# Minibinder edits against a Rothia aerolata DUF559 protein

The target is a DUF559 domain-containing protein from Rothia aerolata.

Target sequence: MSPHSESVGESITRYRLHEFGFPAPEEQVSIRTPYGLFRPDFIWRDLRVILEFDGRGKYQDYGDTQQALIRERDREKALANQGWIIVRVNWESVYLYPERLARDLKRAFVRARKL

Starting binder: SLEESREKLRKLMKEHKDSFQEFEDAIEKGDDPKKVAELKAKIRRQFRAIVRQAKKSGDDRVPKSNLKVLKMLMKDVEKQQ

Modelled complex:
Amino acid sequence: MSPHSESVGESITRYRLHEFGFPAPEEQVSIRTPYGLFRPDFIWRDLRVILEFDGRGKYQDYGDTQQALIRERDREKALANQGWIIVRVNWESVYLYPERLARDLKRAFVRARKL
Amino acid sequence: SLEESREKLRKLMKEHKDSFQEFEDAIEKGDDPKKVAELKAKIRRQFRAIVRQAKKSGDDRVPKSNLKVLKMLMKDVEKQQ
């Protein structure tokens, strides 16, 4: 029973995390940034690692797309300045090449533990 | 060989993933219901082909893991009808 609807891509990502033996992340956790509250798809708060599933490719119109890109860049900078490591995965990784997801996330965990 | 079976399964899954993305795009656009139905039927055929190929692979954990992912995706496809 989920308190919110999630995409099938997020569900598959969670399954892959279990498959490769990663510790269970938290979900539905908001973190404060200078640009407001941000709720990542998956978060390991003790390590300060965030995993985002990005299954969408297109914005609806040009103006919104430009503002969305600027806002995303600014948010990622703010998160990095706060010590967060952000890993992004797409359909190809979670569906066809989960070893790439596992490799990238393992590297992020190693880096996070050194901080 | 096991590597040949895994590669064949990956090719089938890639085709299935591409068809699923086309199906999602068609639904988002509000495309012709006949096209949506045809894509859904194609996705079902591709799923059956993947299941058959996965069974040929035996008890390889990689194919079984991929089958679980496929079942999650197919459950979502069926819900959108």
């Amino acid at each position: 029973m989920s308190p919110h609807s999630e995409s099938v891509g997020e569900s598959i990502t969670r399954y892959r995390l279990h498959e490769f033996g990663f510790p269970a992340p938290e979900e539905q956790v908001s973190i404060r940034t200078p640009y407001g509250l941000f709720r990542p798809d998956f978060i390991w708060r003790d390590l300060r690692v965030i995993l985002e599933f990005d299954g969408r490719g297109k914005y609806q119109d040009y103006g919104d797309t430009q503002q969305a890109l600027i806002r995303e860049r600014d948010r990622e900078k703010a998160l990095a300045n706060q010590g967060w490591i952000i890993v992004r995965v797409n359909w190809e990784s979670v569906y066809l090449y989960p070893e790439r997801l596992a490799r990238d996330l393992k590297r992020a965990f190693v880096r996070a533990r050194k901080l | 060989s096991l590597e040949e079976s895994r590669e064949k399964l990956r090719k089938l899954m890639k085709e299935h993933k591409d068809s699923f993305q086309e199906f999602e795009d068609a639904i988002e656009k509000g495309d012709d219901p006949k096209k949506v139905a045809e894509l859904k039927a194609k996705i079902r055929r591709q799923f059956r082909a993947i299941v058959r190929q996965a069974k040929k692979s035996g008890d390889d954990r990689v194919p079984k893991s991929n089958l679980k992912v496929l079942k999650m995706l197919m459950k979502d496809v069926e819900k959108q009808q």

All structures and binding changes here are a computational model's predictions, and none comes from an experiment.

## Around target Ile12 and Trp91

The first design carries p.Val69Ala, and computed binding goes down sharply. In the starting binder, Val69 on helix 3 sits among the target's Ile12, Tyr15, Arg16 and Tyr95. With alanine, the model cannot place the binder reliably. A lone methyl group probably leaves this largely nonpolar pocket underfilled, and valine stays.

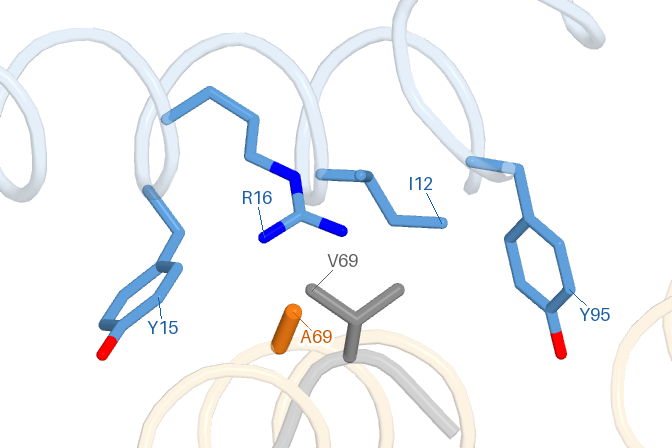
Binder edit p.Val69Ala beside target Ile12, Tyr15, Arg16 and Tyr95, with the old side chain in gray, the new one in orange and target residues in blue. In every panel, a dashed line is a polar contact in that particular model; the description keeps to bonds found in a majority of the models.

With p.Phe20Tyr + p.Leu73Ile, the predicted effect is positive. On helix 1, Tyr20 keeps the phenylalanine's contacts with target Val8 and Trp91. On helix 3, Leu73 lies against target Tyr95, whereas Ile73 also reaches Ile12 and Trp91. The backbone of binder Met13 gains a hydrogen bond to target Tyr95. Fuller hydrophobic coverage may explain the gain, though neither edit is tested alone. This becomes the best design so far.

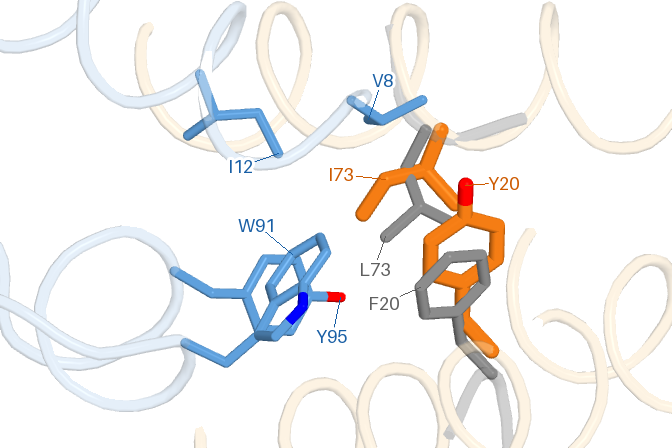
Edits p.Phe20Tyr + p.Leu73Ile with target Val8, Ile12, Trp91 and Tyr95.

Adding p.Glu24Lys makes the binder less likely to bind, by the model. Glu24 on helix 1 only grazes target Trp91, and lysine finds no lasting partner, while binder Tyr20 loses touch with target Val8. The charge reversal may be unwelcome on a stretch of helix that faces the target's positive Arg56. Glutamate is retained.

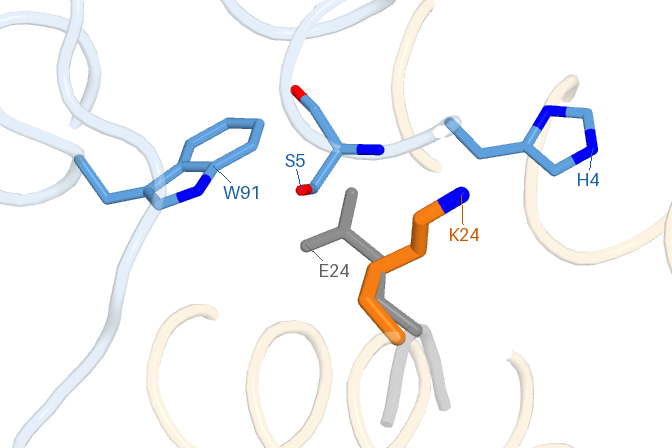
Edit p.Glu24Lys with target His4, Ser5 and Trp91.

Applied this time to the best design so far, p.Val69Ala comes out behind in the prediction. Alanine still meets target Ile12 and Tyr95 but falls short of Tyr15. Binder Met72 picks up target Ser11, while binder Met13 loses its hydrogen bond. An underfilled pocket is again the likely cost, and the edit is dropped.

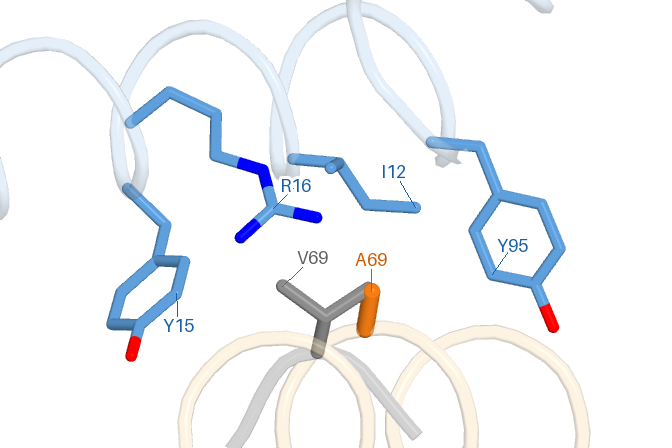
Edit p.Val69Ala with target Ile12, Tyr15, Arg16 and Tyr95.

For p.Asp18Pro + p.Val69Asn, the predicted effect is strongly negative. Binder Asp18 has only a glancing contact with target Lys58, and the variant yields no trustworthy complex. Proline can disrupt helix 1, and asparagine brings a polar amide into the valine's nonpolar surroundings. Either could be responsible, and neither is kept.

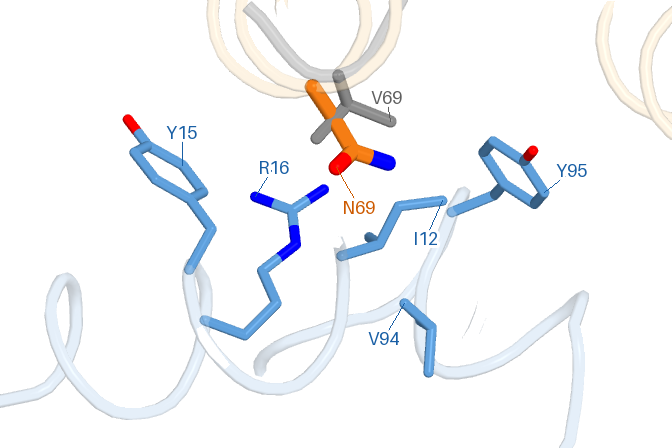
Edit p.Val69Asn with target Ile12, Tyr15, Arg16, Val94 and Tyr95.

## The aromatic face at target Tyr95

Computed binding goes up with p.Leu70Thr. Leu70 on helix 3 rests against target Tyr95, and threonine forms a hydrogen bond to it. Elsewhere, binder Arg10, Val69 and Met72 gain contacts with target Leu96, Arg16 and Ser11, respectively. The binder gives up the Met13 hydrogen bond, along with the contacts of its Gln21 with target Trp91 and its Ile73 with target Ile12. A small hydroxyl-bearing side chain seems to suit the tyrosine, which offers a polar group as well as a ring. Thr70 joins the best design so far.

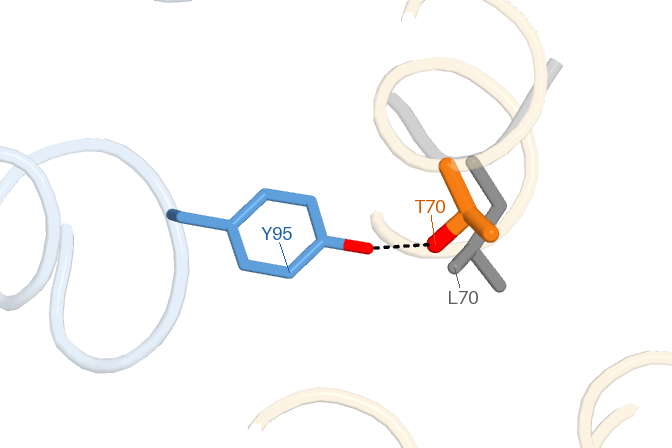
Edit p.Leu70Thr with target Tyr95.

The design with p.Thr70Lys + p.Asp76Trp falls far behind in the prediction. It replaces both the threonine bonded to target Tyr95 and the helix 3 aspartate lying against target Val8, and the model finds no dependable binding arrangement. Both new side chains are much larger, so crowding is plausible, but their effects cannot be separated. The pair is discarded.

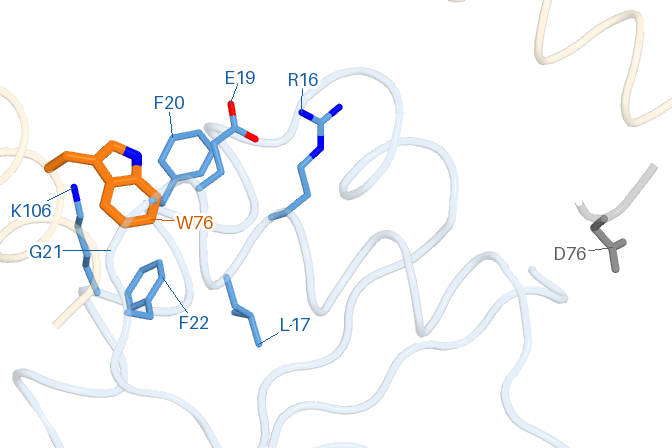
Edit p.Asp76Trp, with the variant laid onto the earlier design's pose and target Arg16, Leu17, Glu19, Phe20, Gly21, Phe22 and Lys106 drawn.

With p.Lys17Leu + p.Gln21Phe, both on helix 1, the binder is more likely to bind, by the model. Leu17 covers target Trp91 and Tyr95 as lysine does, but without a charge. Gln21 merely brushes target Gly55 and Trp91, whereas Phe21 lies against Trp91 and Arg56 and makes a backbone hydrogen bond with Arg56. Binder Glu24 now bonds to target Ser5 and the His4 backbone and forms a salt bridge with Arg56. Both the nonpolar cover and this polar network may contribute, and the two edits carry forward together in the best design so far.

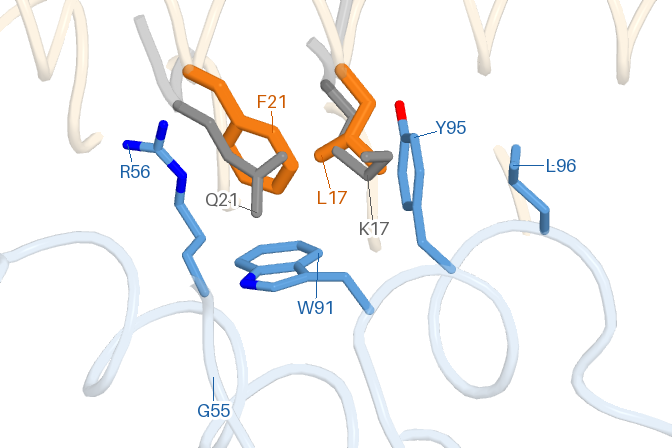
Edits p.Lys17Leu + p.Gln21Phe with target Gly55, Arg56, Trp91, Tyr95 and Leu96.

## Near target Glu19 and Arg56

The edit p.Ser65Tyr leaves computed binding about level. Ser65 on helix 3 touches target Tyr15 and Glu19 and hydrogen-bonds to Arg16 and Glu19. Tyrosine keeps the touching surfaces but loses the bonds, and binder Thr70 fits less closely against target Tyr95. The serine's bonds may be worth little in an exposed setting where water competes for them. The edit is not adopted.

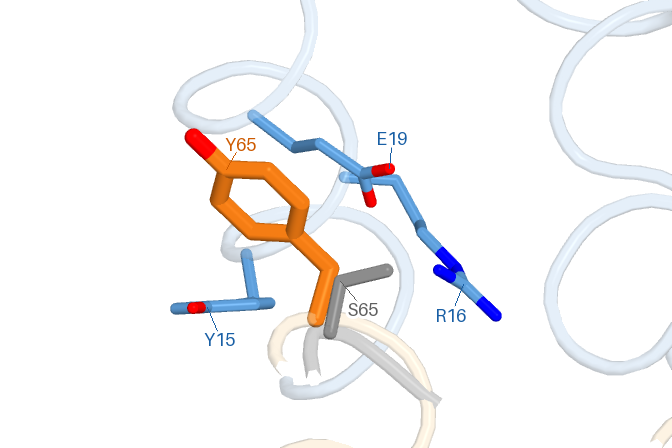
Edit p.Ser65Tyr with target Tyr15, Arg16 and Glu19.

For p.Phe21Gln + p.Asp76Ser, the predicted effect is neutral. Gln21 gives up the hold on target Arg56 and only skims Gly57 and Trp91. Ser76 loses the aspartate's hydrogen bond to target His4 and most of its contact with Val8. Binder Glu24 trades its bonds to target His4 and Ser5 for one to Ser2, while binder Leu17 and Asp25 reach target Leu96 and Tyr59, respectively. These gains may offset the losses, and Phe21 appears not to be indispensable. The best design so far is unchanged.

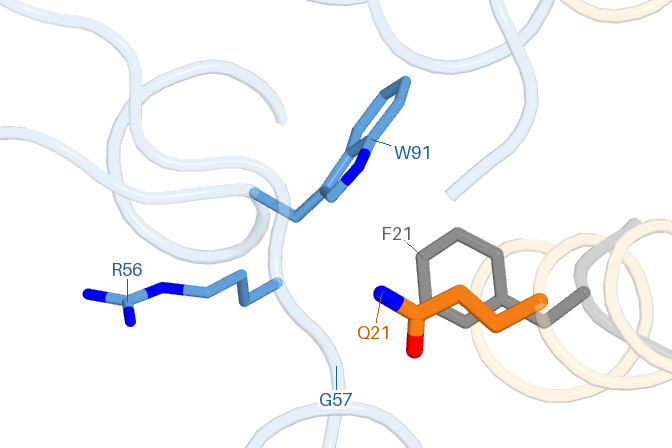
Edit p.Phe21Gln with target Arg56, Gly57 and Trp91.

Computed binding drops steeply with p.Tyr20Val + p.Val69Glu. Binder Tyr20 lies against target Ser5 and Trp91, but valine maintains no contact. Glu69 stays in the pocket and forms a salt bridge with target Arg16, yet it also comes close to the like-charged Glu19. The binder's His16 loses a hydrogen bond to target Tyr95, and its Phe21 lets go of target Arg56. Removing the ring and burying a charge are both plausible costs, so neither edit is kept.

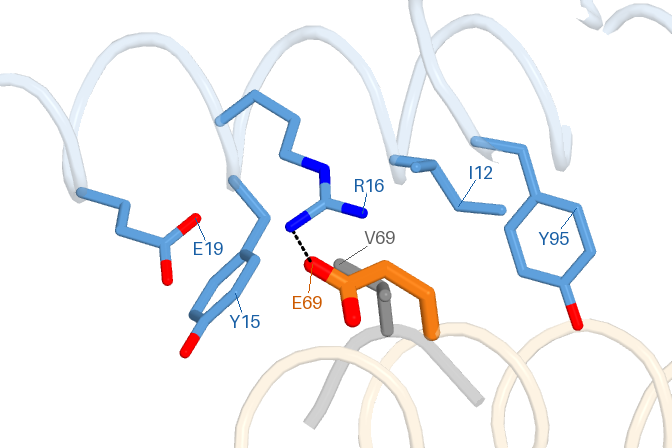
Edit p.Val69Glu with target Ile12, Tyr15, Arg16, Glu19 and Tyr95.

## Target Leu96 and the Tyr15 helix

The pair p.Arg10Pro + p.Ile50Arg makes the binder much less likely to bind, by the model. Arg10 on helix 1 hydrogen-bonds to the target's Leu96 backbone and lies along Leu96 and Tyr97, which proline hardly reaches. Ile50 on helix 2 just grazes target Tyr95, and arginine there finds no stable partner. Binder Phe21 loses target Arg56, and binder Glu24 swaps its bond to target His4 for one to Ser2. Beyond the lost contacts, proline may distort helix 1 and arginine may unsettle the binder's fold. Both are dropped.

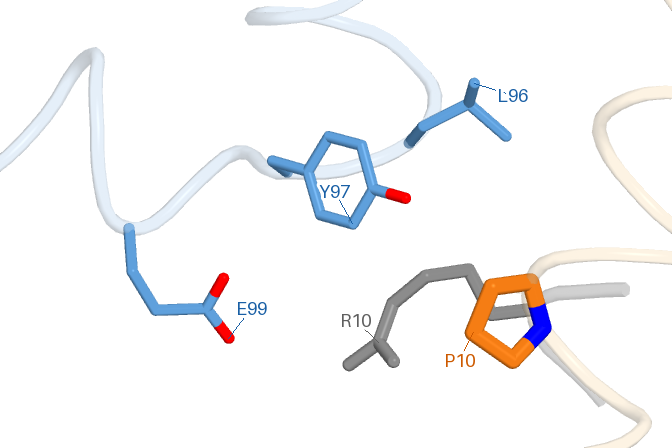
Edit p.Arg10Pro with target Leu96, Tyr97 and Glu99.

The design with p.Ser65Lys + p.Gln80His comes out roughly even in the prediction. Lys65 touches only target Glu19 and makes none of the serine's hydrogen bonds. In the binder's tail, His80 loses the glutamine's contact with target His4. Binder Asp76 also loses its bond to that histidine, and binder Thr70 loosens against target Tyr95. These peripheral contacts seem to matter little, and the edits are not taken up.

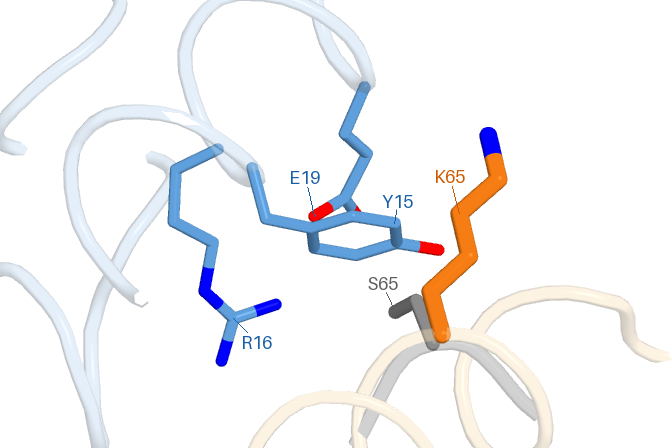
Edit p.Ser65Lys with target Tyr15, Arg16 and Glu19.

Little changes in computed binding with p.Leu17Met + p.Asp25Trp. Met17 keeps target Trp91 and Tyr95 and extends to Leu96. Trp25 on helix 1 exchanges a salt bridge with target Arg56 for contact with Tyr59. Binder Phe21 and Glu24 also lose their links to that arginine, while binder Asp76 moves against target His4. Added nonpolar contact may balance the polar losses. The best design so far stands.

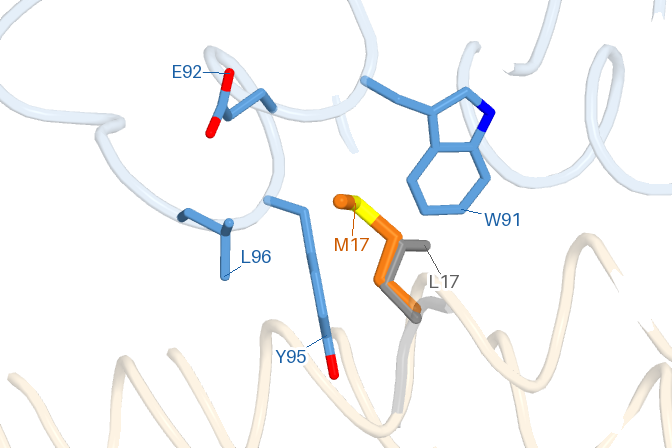
Edit p.Leu17Met with target Trp91, Glu92, Tyr95 and Leu96.

The predicted effect of p.Ser65Gly is negligible. Glycine makes only faint contact with target Tyr15, Arg16 and Glu19. With large, charged and absent side chains all tolerated, binder position 65 appears to contribute little despite the serine's hydrogen bonds. Serine remains.

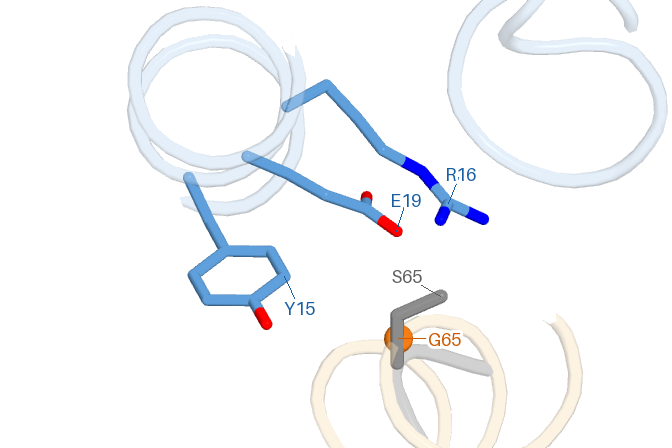
Edit p.Ser65Gly with target Tyr15, Arg16 and Glu19.

With p.Glu24Phe + p.Val69Ile, computed binding goes down. Ile69 meets the same target residues as valine. Phe24 touches only target His4, giving up the glutamate's contact with Pro3, its hydrogen bonds to His4 and Ser5, and its salt bridge with Arg56. Binder Phe21 and Asp25 also lose that arginine, though Phe21 gains target Tyr59. The lost polar network is the more visible cause, but a tight fit for isoleucine cannot be excluded. Neither edit is kept.

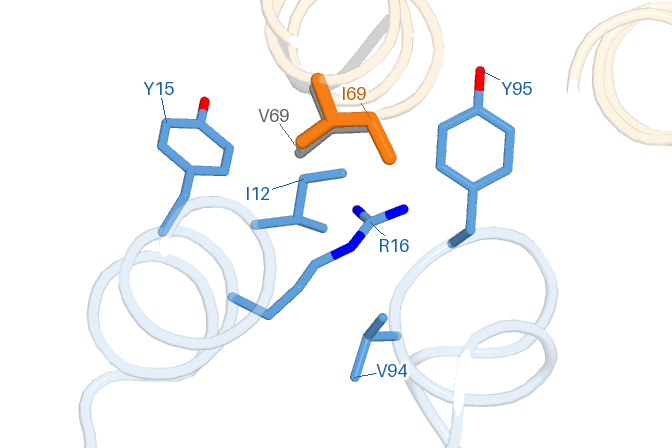
Edit p.Val69Ile with target Ile12, Tyr15, Arg16, Val94 and Tyr95.

The design carrying p.Arg10Tyr + p.Met72Ile comes out behind in the prediction. Tyr10 lacks the arginine's bond to the target's Leu96 backbone and only brushes Leu96 and Glu99. On helix 3, Ile72 keeps target Ser11 and Ile12 but loses Tyr15. Binder Phe21 and Glu24 also lose hydrogen bonds involving backbone atoms. Both original side chains are long and flexible, which may help them reach their partners, and both are retained.

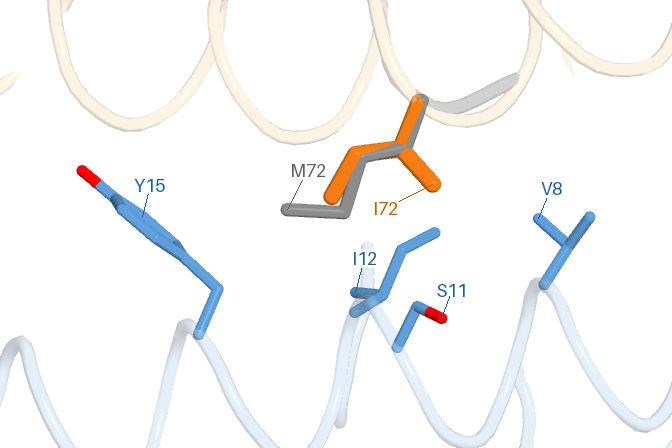
Edit p.Met72Ile with target Val8, Ser11, Ile12 and Tyr15.

## The whole interface

The best design overall carries p.Lys17Leu + p.Phe20Tyr + p.Gln21Phe + p.Leu70Thr + p.Leu73Ile. It comes out far ahead of the starting binder in the prediction, and the model is confident of its interface.

Final binder: SLEESREKLRKLMKEHLDSYFEFEDAIEKGDDPKKVAELKAKIRRQFRAIVRQAKKSGDDRVPKSNLKVTKMIMKDVEKQQ

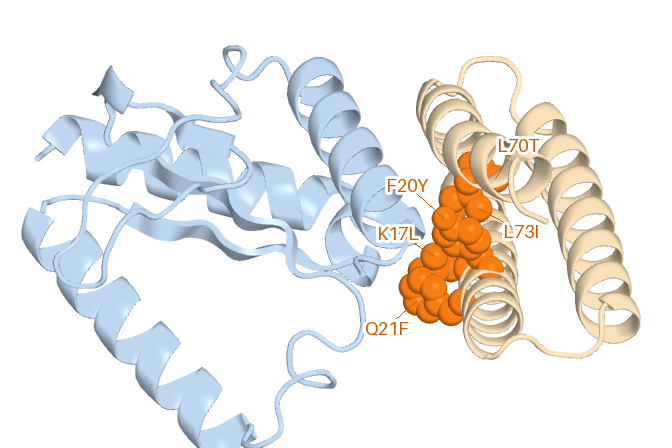
The final complex, with the target in pale blue, the binder in pale orange and side chains that differ from the start as orange spheres.

The predictions favor a nonpolar core spanning binder helices 1 and 3. Valine at binder position 69 fills the pocket formed by target Ile12, Tyr15, Arg16 and Tyr95, and threonine at 70 hydrogen-bonds to that last tyrosine. The target's Trp91 and Tyr95 face suits leucine or methionine at binder position 17, an aromatic ring at 20 and isoleucine at 73, with phenylalanine at 21 apparently optional. These latter preferences rest on paired edits.

Around the core, the model favors binder Glu24 facing target His4, Ser5 and Arg56. With less certainty, it prefers binder Arg10 beside target Leu96 and binder Met72 against target Tyr15. Binder position 65 is permissive, and 25 and 80 appear tolerant too.

The clearest changes to avoid are shrinking binder Val69 and turning Glu24 into lysine. Polar or charged residues at 69, proline in helix 1, and bulky replacements at 70 and 76 together also accompany large predicted losses, though each appears only in a paired design.